The target was a bacterial iron-sulfur protein, or possibly one domain of it: MPPIKENVIIYANPDHCLSCHSCELACAVAHSGGHDMIEAIAANLPLHARNKVVSVDGTAMPMQCRQCEDAPCTFACPTGACRQADGQVQIVEQHCIGCKLCVMVCPFGAITVRSETVVEQGACTNRGVAKKCDLCVDWRASTGKTAPACVEACPTKAIRMVDLDAYRIALREARAREIAKSHRHMRVQF

The starting design was a 66-residue minibinder: QYLYILQKQIRYVFRNLRRRKPKNPKELLKKFLIHLIKLAKKMEKYDKSIRYFIIYLKNILKIVIQ

Co-folded model of the target and the binder:
């Protein structure tokens, strides 16, 4: 089955965010291997969120990878593990060498490197592997959810998936409408 | 561990509300309390101490609704 192309970011409305950290917990659970929070805690699975609620100047909002269209992390990655595909930035973990260059160049601080057991050609090794928001593609497929775990968990619905292609079309139409109205009132018509 | 998670979440929310003073604090808090009570009810089977915390949350919700 061909991959679904999504040109999507996760955006949080800071007017609705309560700093409850529900999104961090849900993100961690979705990437833990457990089916839900109860199972993950009962099995003592590692819980590592790929987003972070940040508070600055009295404003709070969750921050995560913004799936950049000319991503510095893809330019910096020496192995091509960090790449743009299917409308998002992906990390091919098997190609990651843990060098942290992507961490250094990310303008949002959205990438961490964590030690992972990696199986290559039947051998197990431990090395640093880059982790970031992946739009919960695997979790959504396995659970049947259409939205990422952070979106599903937000009690005030502050967090949303934004389809950038649809957003740009709507924005261009709105601005063209504004310009057309102004043109009709110009003192000199062309 | 479950109770600790719930207590941290509500503490963060109250801190945020005091610092930011949003336009509609009751509506936001109501939505959060409904969510947290649902979560706590799922956890109660695995940690009986959560029963008292559910009562506490419901009392706050009652105050917020009026």
């Amino acid at each position: 089955m061909p991959p679904i192309k999504e040109n999507v970011i996760i955006y949080a409305n800071p007017d609705h965010c309560l700093s409850c950290h529900s999104c961090e917990l849900a993100c961690a659970v979705a990437h833990s291997g457990g089916h839900d929070m109860i199972e993950a805690i009962a099995a003592n699975l590692p819980l590592h969120a790929r987003n972070k609620v940040v508070s600055v100047d009295g404003t709070a909002m969750p921050m995560q990878c913004r799936q950049c269209e000319d991503a510095p992390c893809t330019f910096a990655c020496p192995t091509g593990a960090c790449r743009q595909a299917d409308g998002q930035v992906q990390i091919v973990e098997q190609h990651c060498i843990g060098c942290k260059l992507c961490v250094m160049v990310c303008p949002f601080g959205a990438i961490t490197v964590r030690s992972e057991t990696v199986v290559e050609q039947g051998a197990c090794t431990n090395r640093g592997v880059a982790k970031k928001c992946d739009l919960c593609v695997d979790w959504r497929a396995s659970t049947g959810k259409t939205a990422p775990a952070c979106v599903e968990a937000c009690p005030t619905k502050a967090i949303r998936m934004v389809d950038l292609d649809a957003y740009r079309i709507a924005l261009r139409e709105a601005r063209a409408r504004e310009i057309a109205k102004s043109h009709r009132h110009m003192r000199v018509q062309f | 561990q479950y109770l600790y998670i719930l207590q941290k979440q509500i503490r963060y929310v109250f801190r945020n509300l005091r610092r930011r003073k949003p336009k509609n604090p009751k509506e936001l808090l109501k939505k959060f309390l409904i969510h947290l009570i649902k979560l706590a009810k799922k956890m109660e089977k695995y940690d009986k101490s959560i029963r008292y915390f559910i009562i506490y949350l419901k009392n706050i919700l009652k105050i917020v609704i009026q």

The site centred on the target's C17–H21 loop, flanked by S22, the P155–T156 loop and a hydrophobic helical patch of M37, I38 and I41. The binder covered it with helices 1 and 2 and their connecting loop. All structures, and all verdicts on whether an edit helped or hurt binding, came from computation rather than experiment.

## Mutant 1: H35N

Binder H35, in helix 2, hydrogen-bonded to target S22 and rested against P155. H35N ranked far worse than the start and gave no reliable pose. Asparagine probably lacked the reach and flat ring needed to serve both partners.

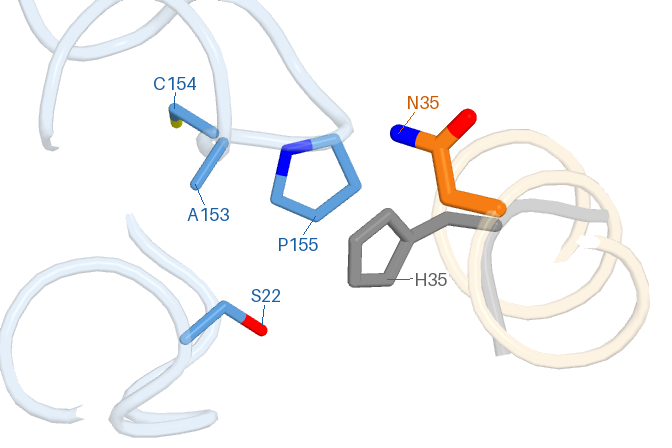
H35N beside target S22 and P155, with the old side chain gray, the new one orange and target residues blue. The close-ups each come from a single predicted structure, whose polar contacts are dashed; the discussion ignores those that don't recur across predictions.

## Mutant 2: F32D

F32, also in helix 2, lay against target L18 and C20. F32D was predicted to be very harmful, and the binder could not be placed with confidence. Burying a charge against this nonpolar surface was the likely cost.

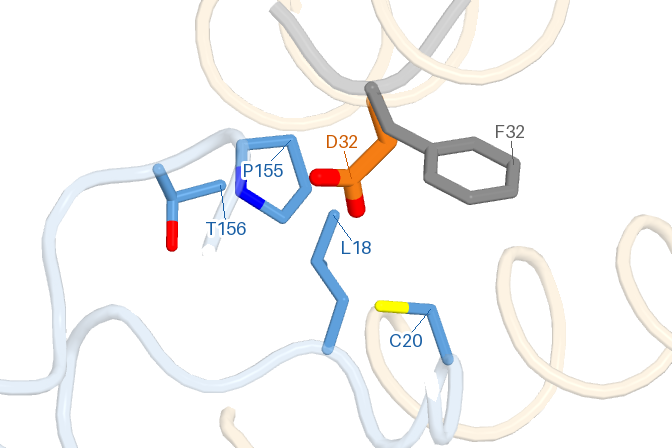
F32D laid onto the parent's pose, near target L18, C20, P155 and T156.

## Mutant 3: F32M

F32M put a flexible hydrophobic chain in place of the same ring over target L18 and C20. It ranked worse, with no dependable pose. Staying nonpolar apparently limited the damage, but shape seemed to matter too.

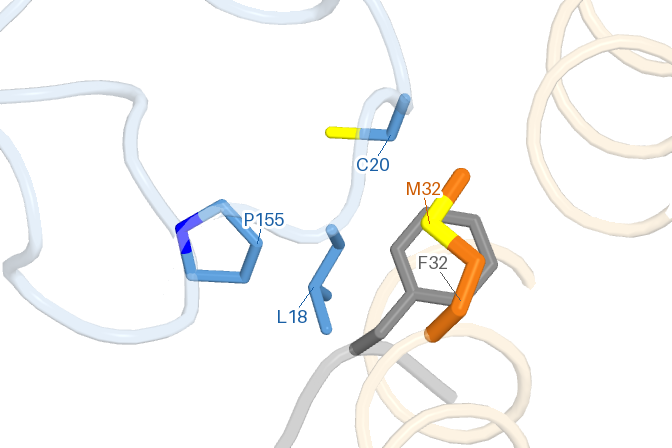
F32M with target L18, C20 and P155.

## Mutant 4: N16S+I55R

N16 in helix 1 touched target L18 and S19, while I55 in helix 3 had no stable contact. N16S+I55R ranked better and became the parent, the base for further edits. Binder S16 hydrogen-bonded to the target's L18 backbone, and R55 stayed off the interface. That bond is a plausible explanation, though neither edit was tested alone.

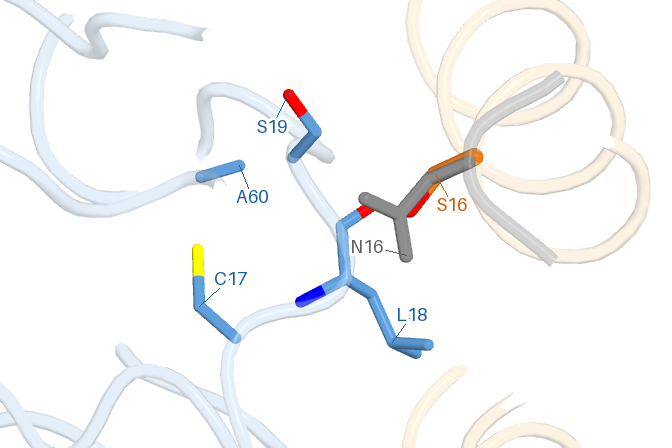
N16S next to target C17, L18 and S19.

## Mutant 5: L28Q

Helix 2's L28 nestled among target H16, L18 and T156. With L28Q the ranking fell steeply, and no trustworthy pose emerged. A polar amide was presumably a poor substitute for a leucine bridging the target's loops.

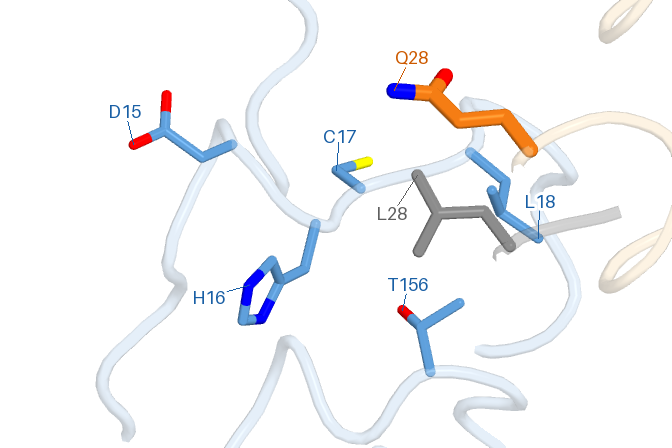
L28Q among target H16, L18 and T156.

## Mutant 6: V13A

V13 in helix 1 contacted target L18 and C20. Trimming it to alanine ranked far worse. A13 still met target L18 but no longer reached C20, probably leaving a gap in the middle of the interface.

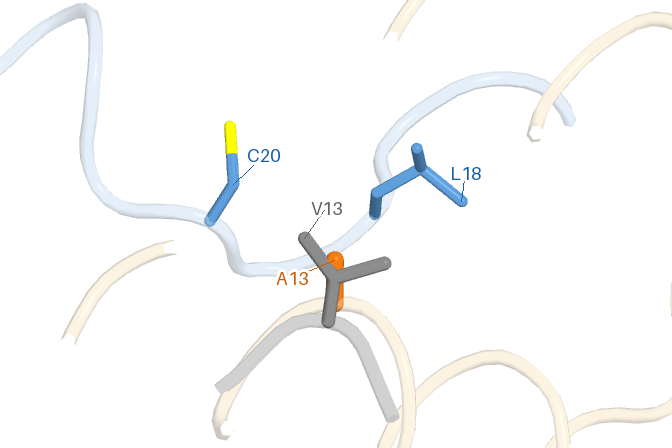
V13A facing target L18 and C20.

## Mutant 7: P22K

P22, in the binder's connecting loop, made no lasting contact with the target. P22K was predicted to be helpful and was carried forward. The lysine hydrogen-bonded to the backbone of target P14 and C17, suggesting that a long donor could reach carbonyls that proline left unused. Binder R20 also gained a bond to the target's G58 backbone and contact with A60.

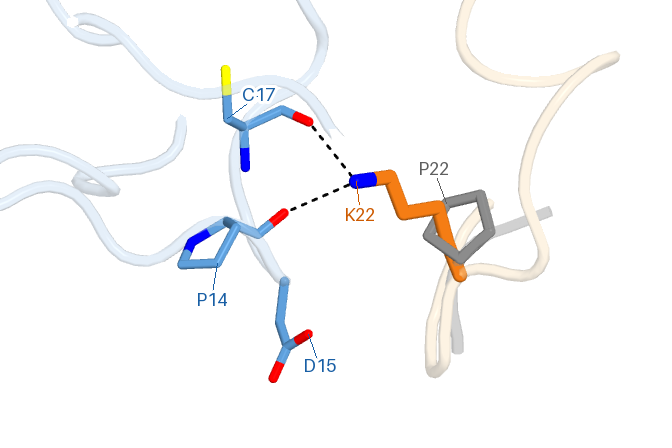
P22K with target P14, D15 and C17.

## Mutant 8: Y2G

Y2, at the start of helix 1, covered target I38 and I41 and hydrogen-bonded to the I38 backbone. Y2G ranked far below the parent. Glycine only grazed target I41, and binder R20 lost target A60. A new bond from binder Q9 to the target's C20 backbone evidently could not make up for the missing tyrosine.

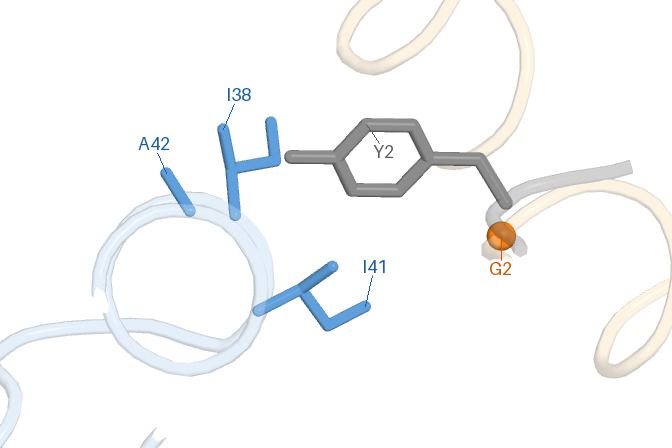
Y2G by target I38, I41 and A42.

## Mutant 9: V13L+R20S

Binder V13 sat on target L18 and C20. In the binder's loop, R20 ran along target G58–A60 and bonded to the C17 and G58 backbones. V13L+R20S was predicted to be very harmful, and its pose was uncertain. Leucine may have crowded a snug spot, serine may have been too short, or both.

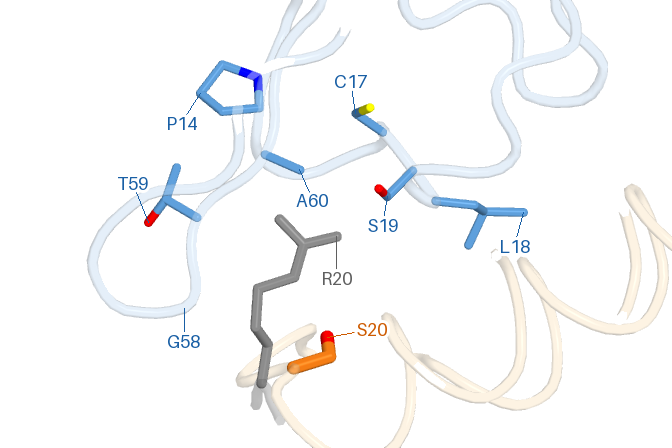
R20S near target C17, G58, T59 and A60.

## Mutant 10: K42F

K42 in helix 2 only brushed target I38. K42F ranked worse. The new ring did settle against I38, but binder Y2 lost its hydrogen bond to that residue and M43 its contact with it, while R20 left target A60. The phenylalanine seemingly competed for a surface already well covered.

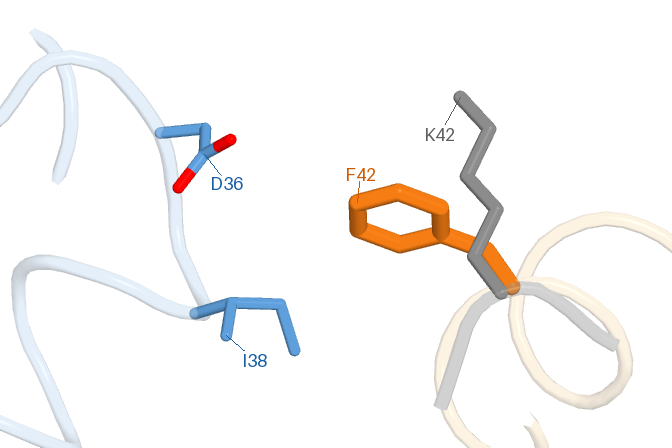
K42F beside target D36 and I38.

## Mutant 11: K31M

K31 in helix 2 leaned on target T156. K31M ranked better and joined the parent. Methionine kept that contact, and neighbouring binder F32 now reached target P155. An uncharged chain of similar length probably suited this partly nonpolar edge.

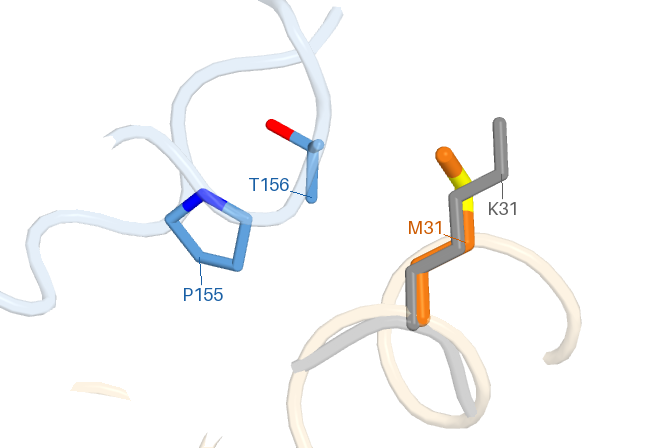
K31M with target P155 and T156.

## Mutant 12: R20H+F32L

Binder R20 now lay on target G58 and T59, bonding to the G58 backbone, while F32 touched target L18, C20 and P155. R20H+F32L was predicted to be roughly neutral and was not kept. Both new residues preserved the packing, so leucine appeared able to stand in for the ring. Binder H20 bonded to target S55 instead of G58. Binder Q9 gained a bond to the target's C20 backbone, and S16 lost its bond to target L18.

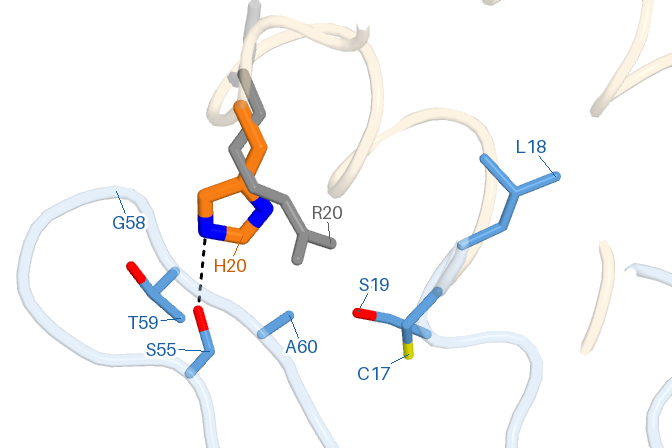
R20H near target S55, G58 and T59.

## Mutant 13: L17R

L17 in helix 1 pressed against target L18. The L17R mutant ranked far worse. Arginine found no steady partner, although binder Y12 picked up target C20 and K22 picked up target D15. Losing hydrophobic cover on L18 likely outweighed those additions.

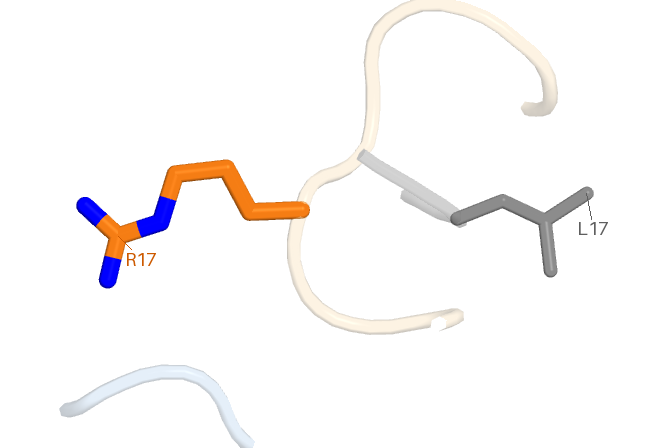
L17R with the parent laid onto the new pose and no target residue near enough to draw.

## Mutant 14: R20L+L36Q

Binder R20 still met target G58 and T59 and bonded to the G58 backbone, while L36 in helix 2 had no consistent contact. Predicted to be helpful, R20L+L36Q became the parent. L20 retained the packing without the bond, Q36 skimmed target S22, and binder H35 gained a bond to the target's A153 backbone. Arginine's charge thus looked dispensable, but the gain cannot be assigned to either edit.

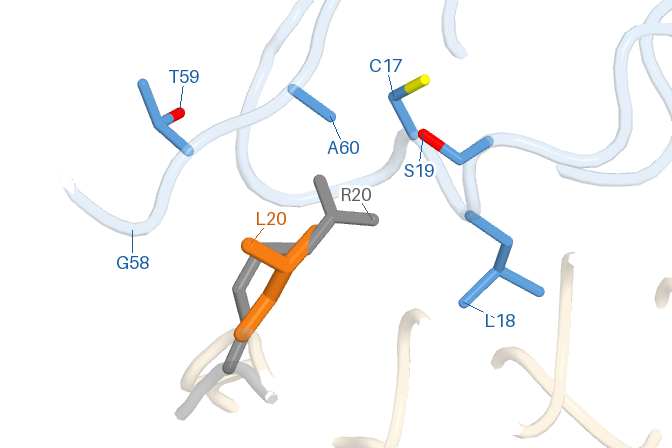
R20L alongside target G58, T59 and A60.

## Mutant 15: Y2F+Y46K

Binder Y2 touched target I38 and I41 and bonded to the I38 backbone. Y46 in helix 2 also rested on I38. Y2F+Y46K ranked worse. F2 contacted target M37 and I38 without the bond, and K46 kept I38 while forming a salt bridge with target D36. Binder I5 moved from target I41 to L25 and M37, and Q9 bonded to the target's C20 backbone. An exposed salt bridge may have been poor compensation for the tyrosines, though their effects were not separated.

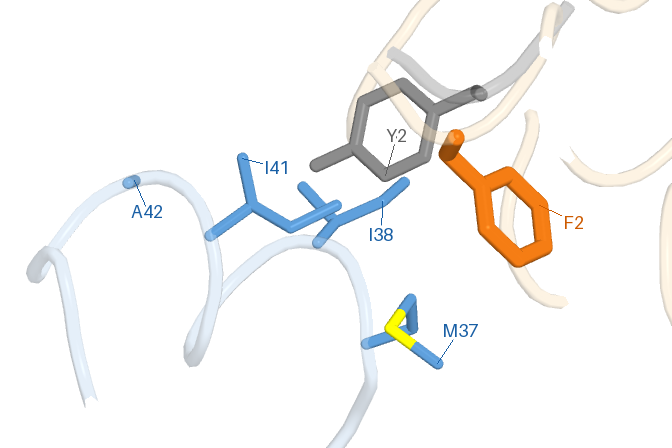
Y2F with target M37, I38 and I41.

## Mutant 16: L20K+L29R

Binder L20 lay against target G58 and T59, and L29 in helix 2 lightly touched target L18. L20K+L29R was predicted to be very harmful. No reliable pose was available to explain why. Since position 20 had tolerated arginine, the new charge at 29, near target L18, is the likelier suspect.

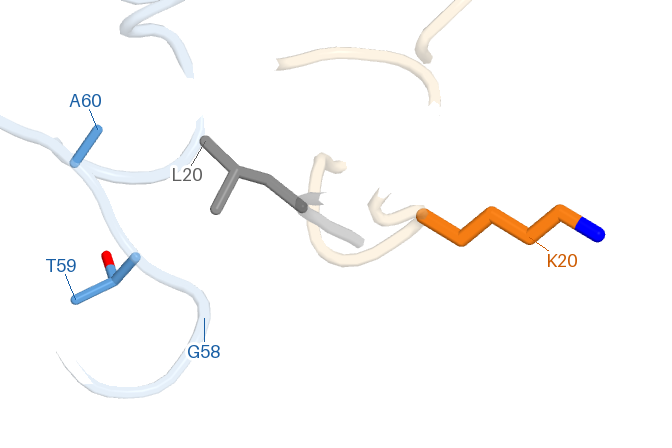
L20K laid onto the parent's pose, by target G58, T59 and A60.

## Mutant 17: Q9S+Y12R

In helix 1, Q9 hydrogen-bonded to target S22 and Y12 lay on target H21. Q9S+Y12R ranked about level with the parent, which was retained. S9 made only glancing contact with target C20 and S22, R12 spanned target C20 and H21, and binder I5 gained target L25. The extra packing may have offset the lost bond.

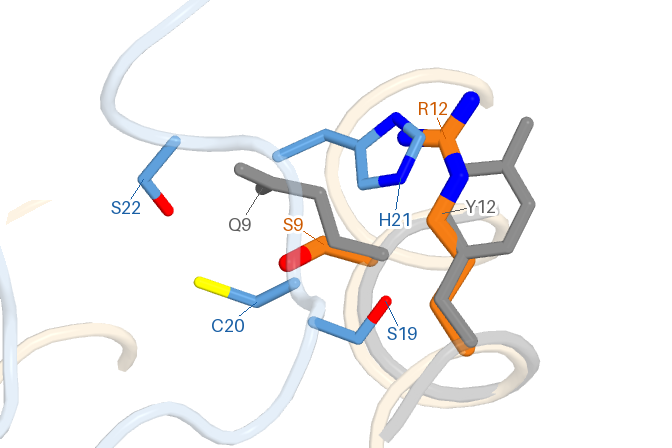
Q9S+Y12R along target S19, C20, H21 and S22.

The best design was mutant 14, carrying N16S+R20L+P22K+K31M+L36Q+I55R. It ranked far better than the start, and its interface was predicted with confidence.

Its sequence was: QYLYILQKQIRYVFRSLRRLKKKNPKELLKMFLIHQIKLAKKMEKYDKSIRYFIRYLKNILKIVIQ

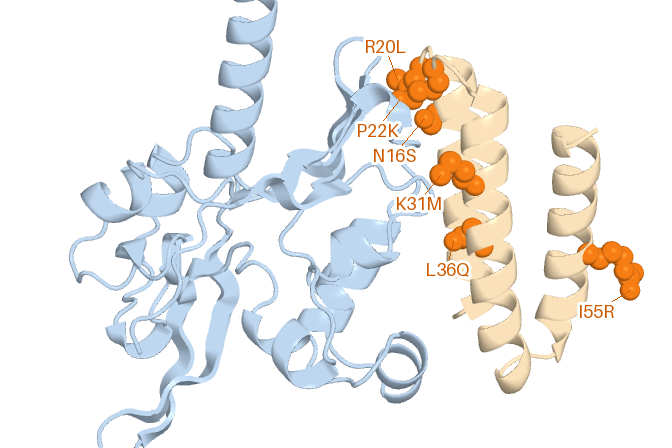
The final complex, with the target pale blue, the binder pale orange and side chains changed from the start as orange spheres.

Overall, the predictions favor a close hydrophobic fit around target L18 and C20, supplied by binder V13, L17, L28 and F32, with leucine a possible alternative at 32. Around that core they favor tyrosine at 2 for target I38 and I41, histidine at 35 beside target P155, and methionine at 31 on target T156. The target's loop backbone suits hydrogen-bond donors, namely lysine at 22 and probably serine at 16. Binder positions 9, 12 and 20 look more adaptable, though they were changed only in paired edits. The predictions argue against shrinking the core residues, making them polar or charged, or adding bulk at 42, where target I38 is already covered.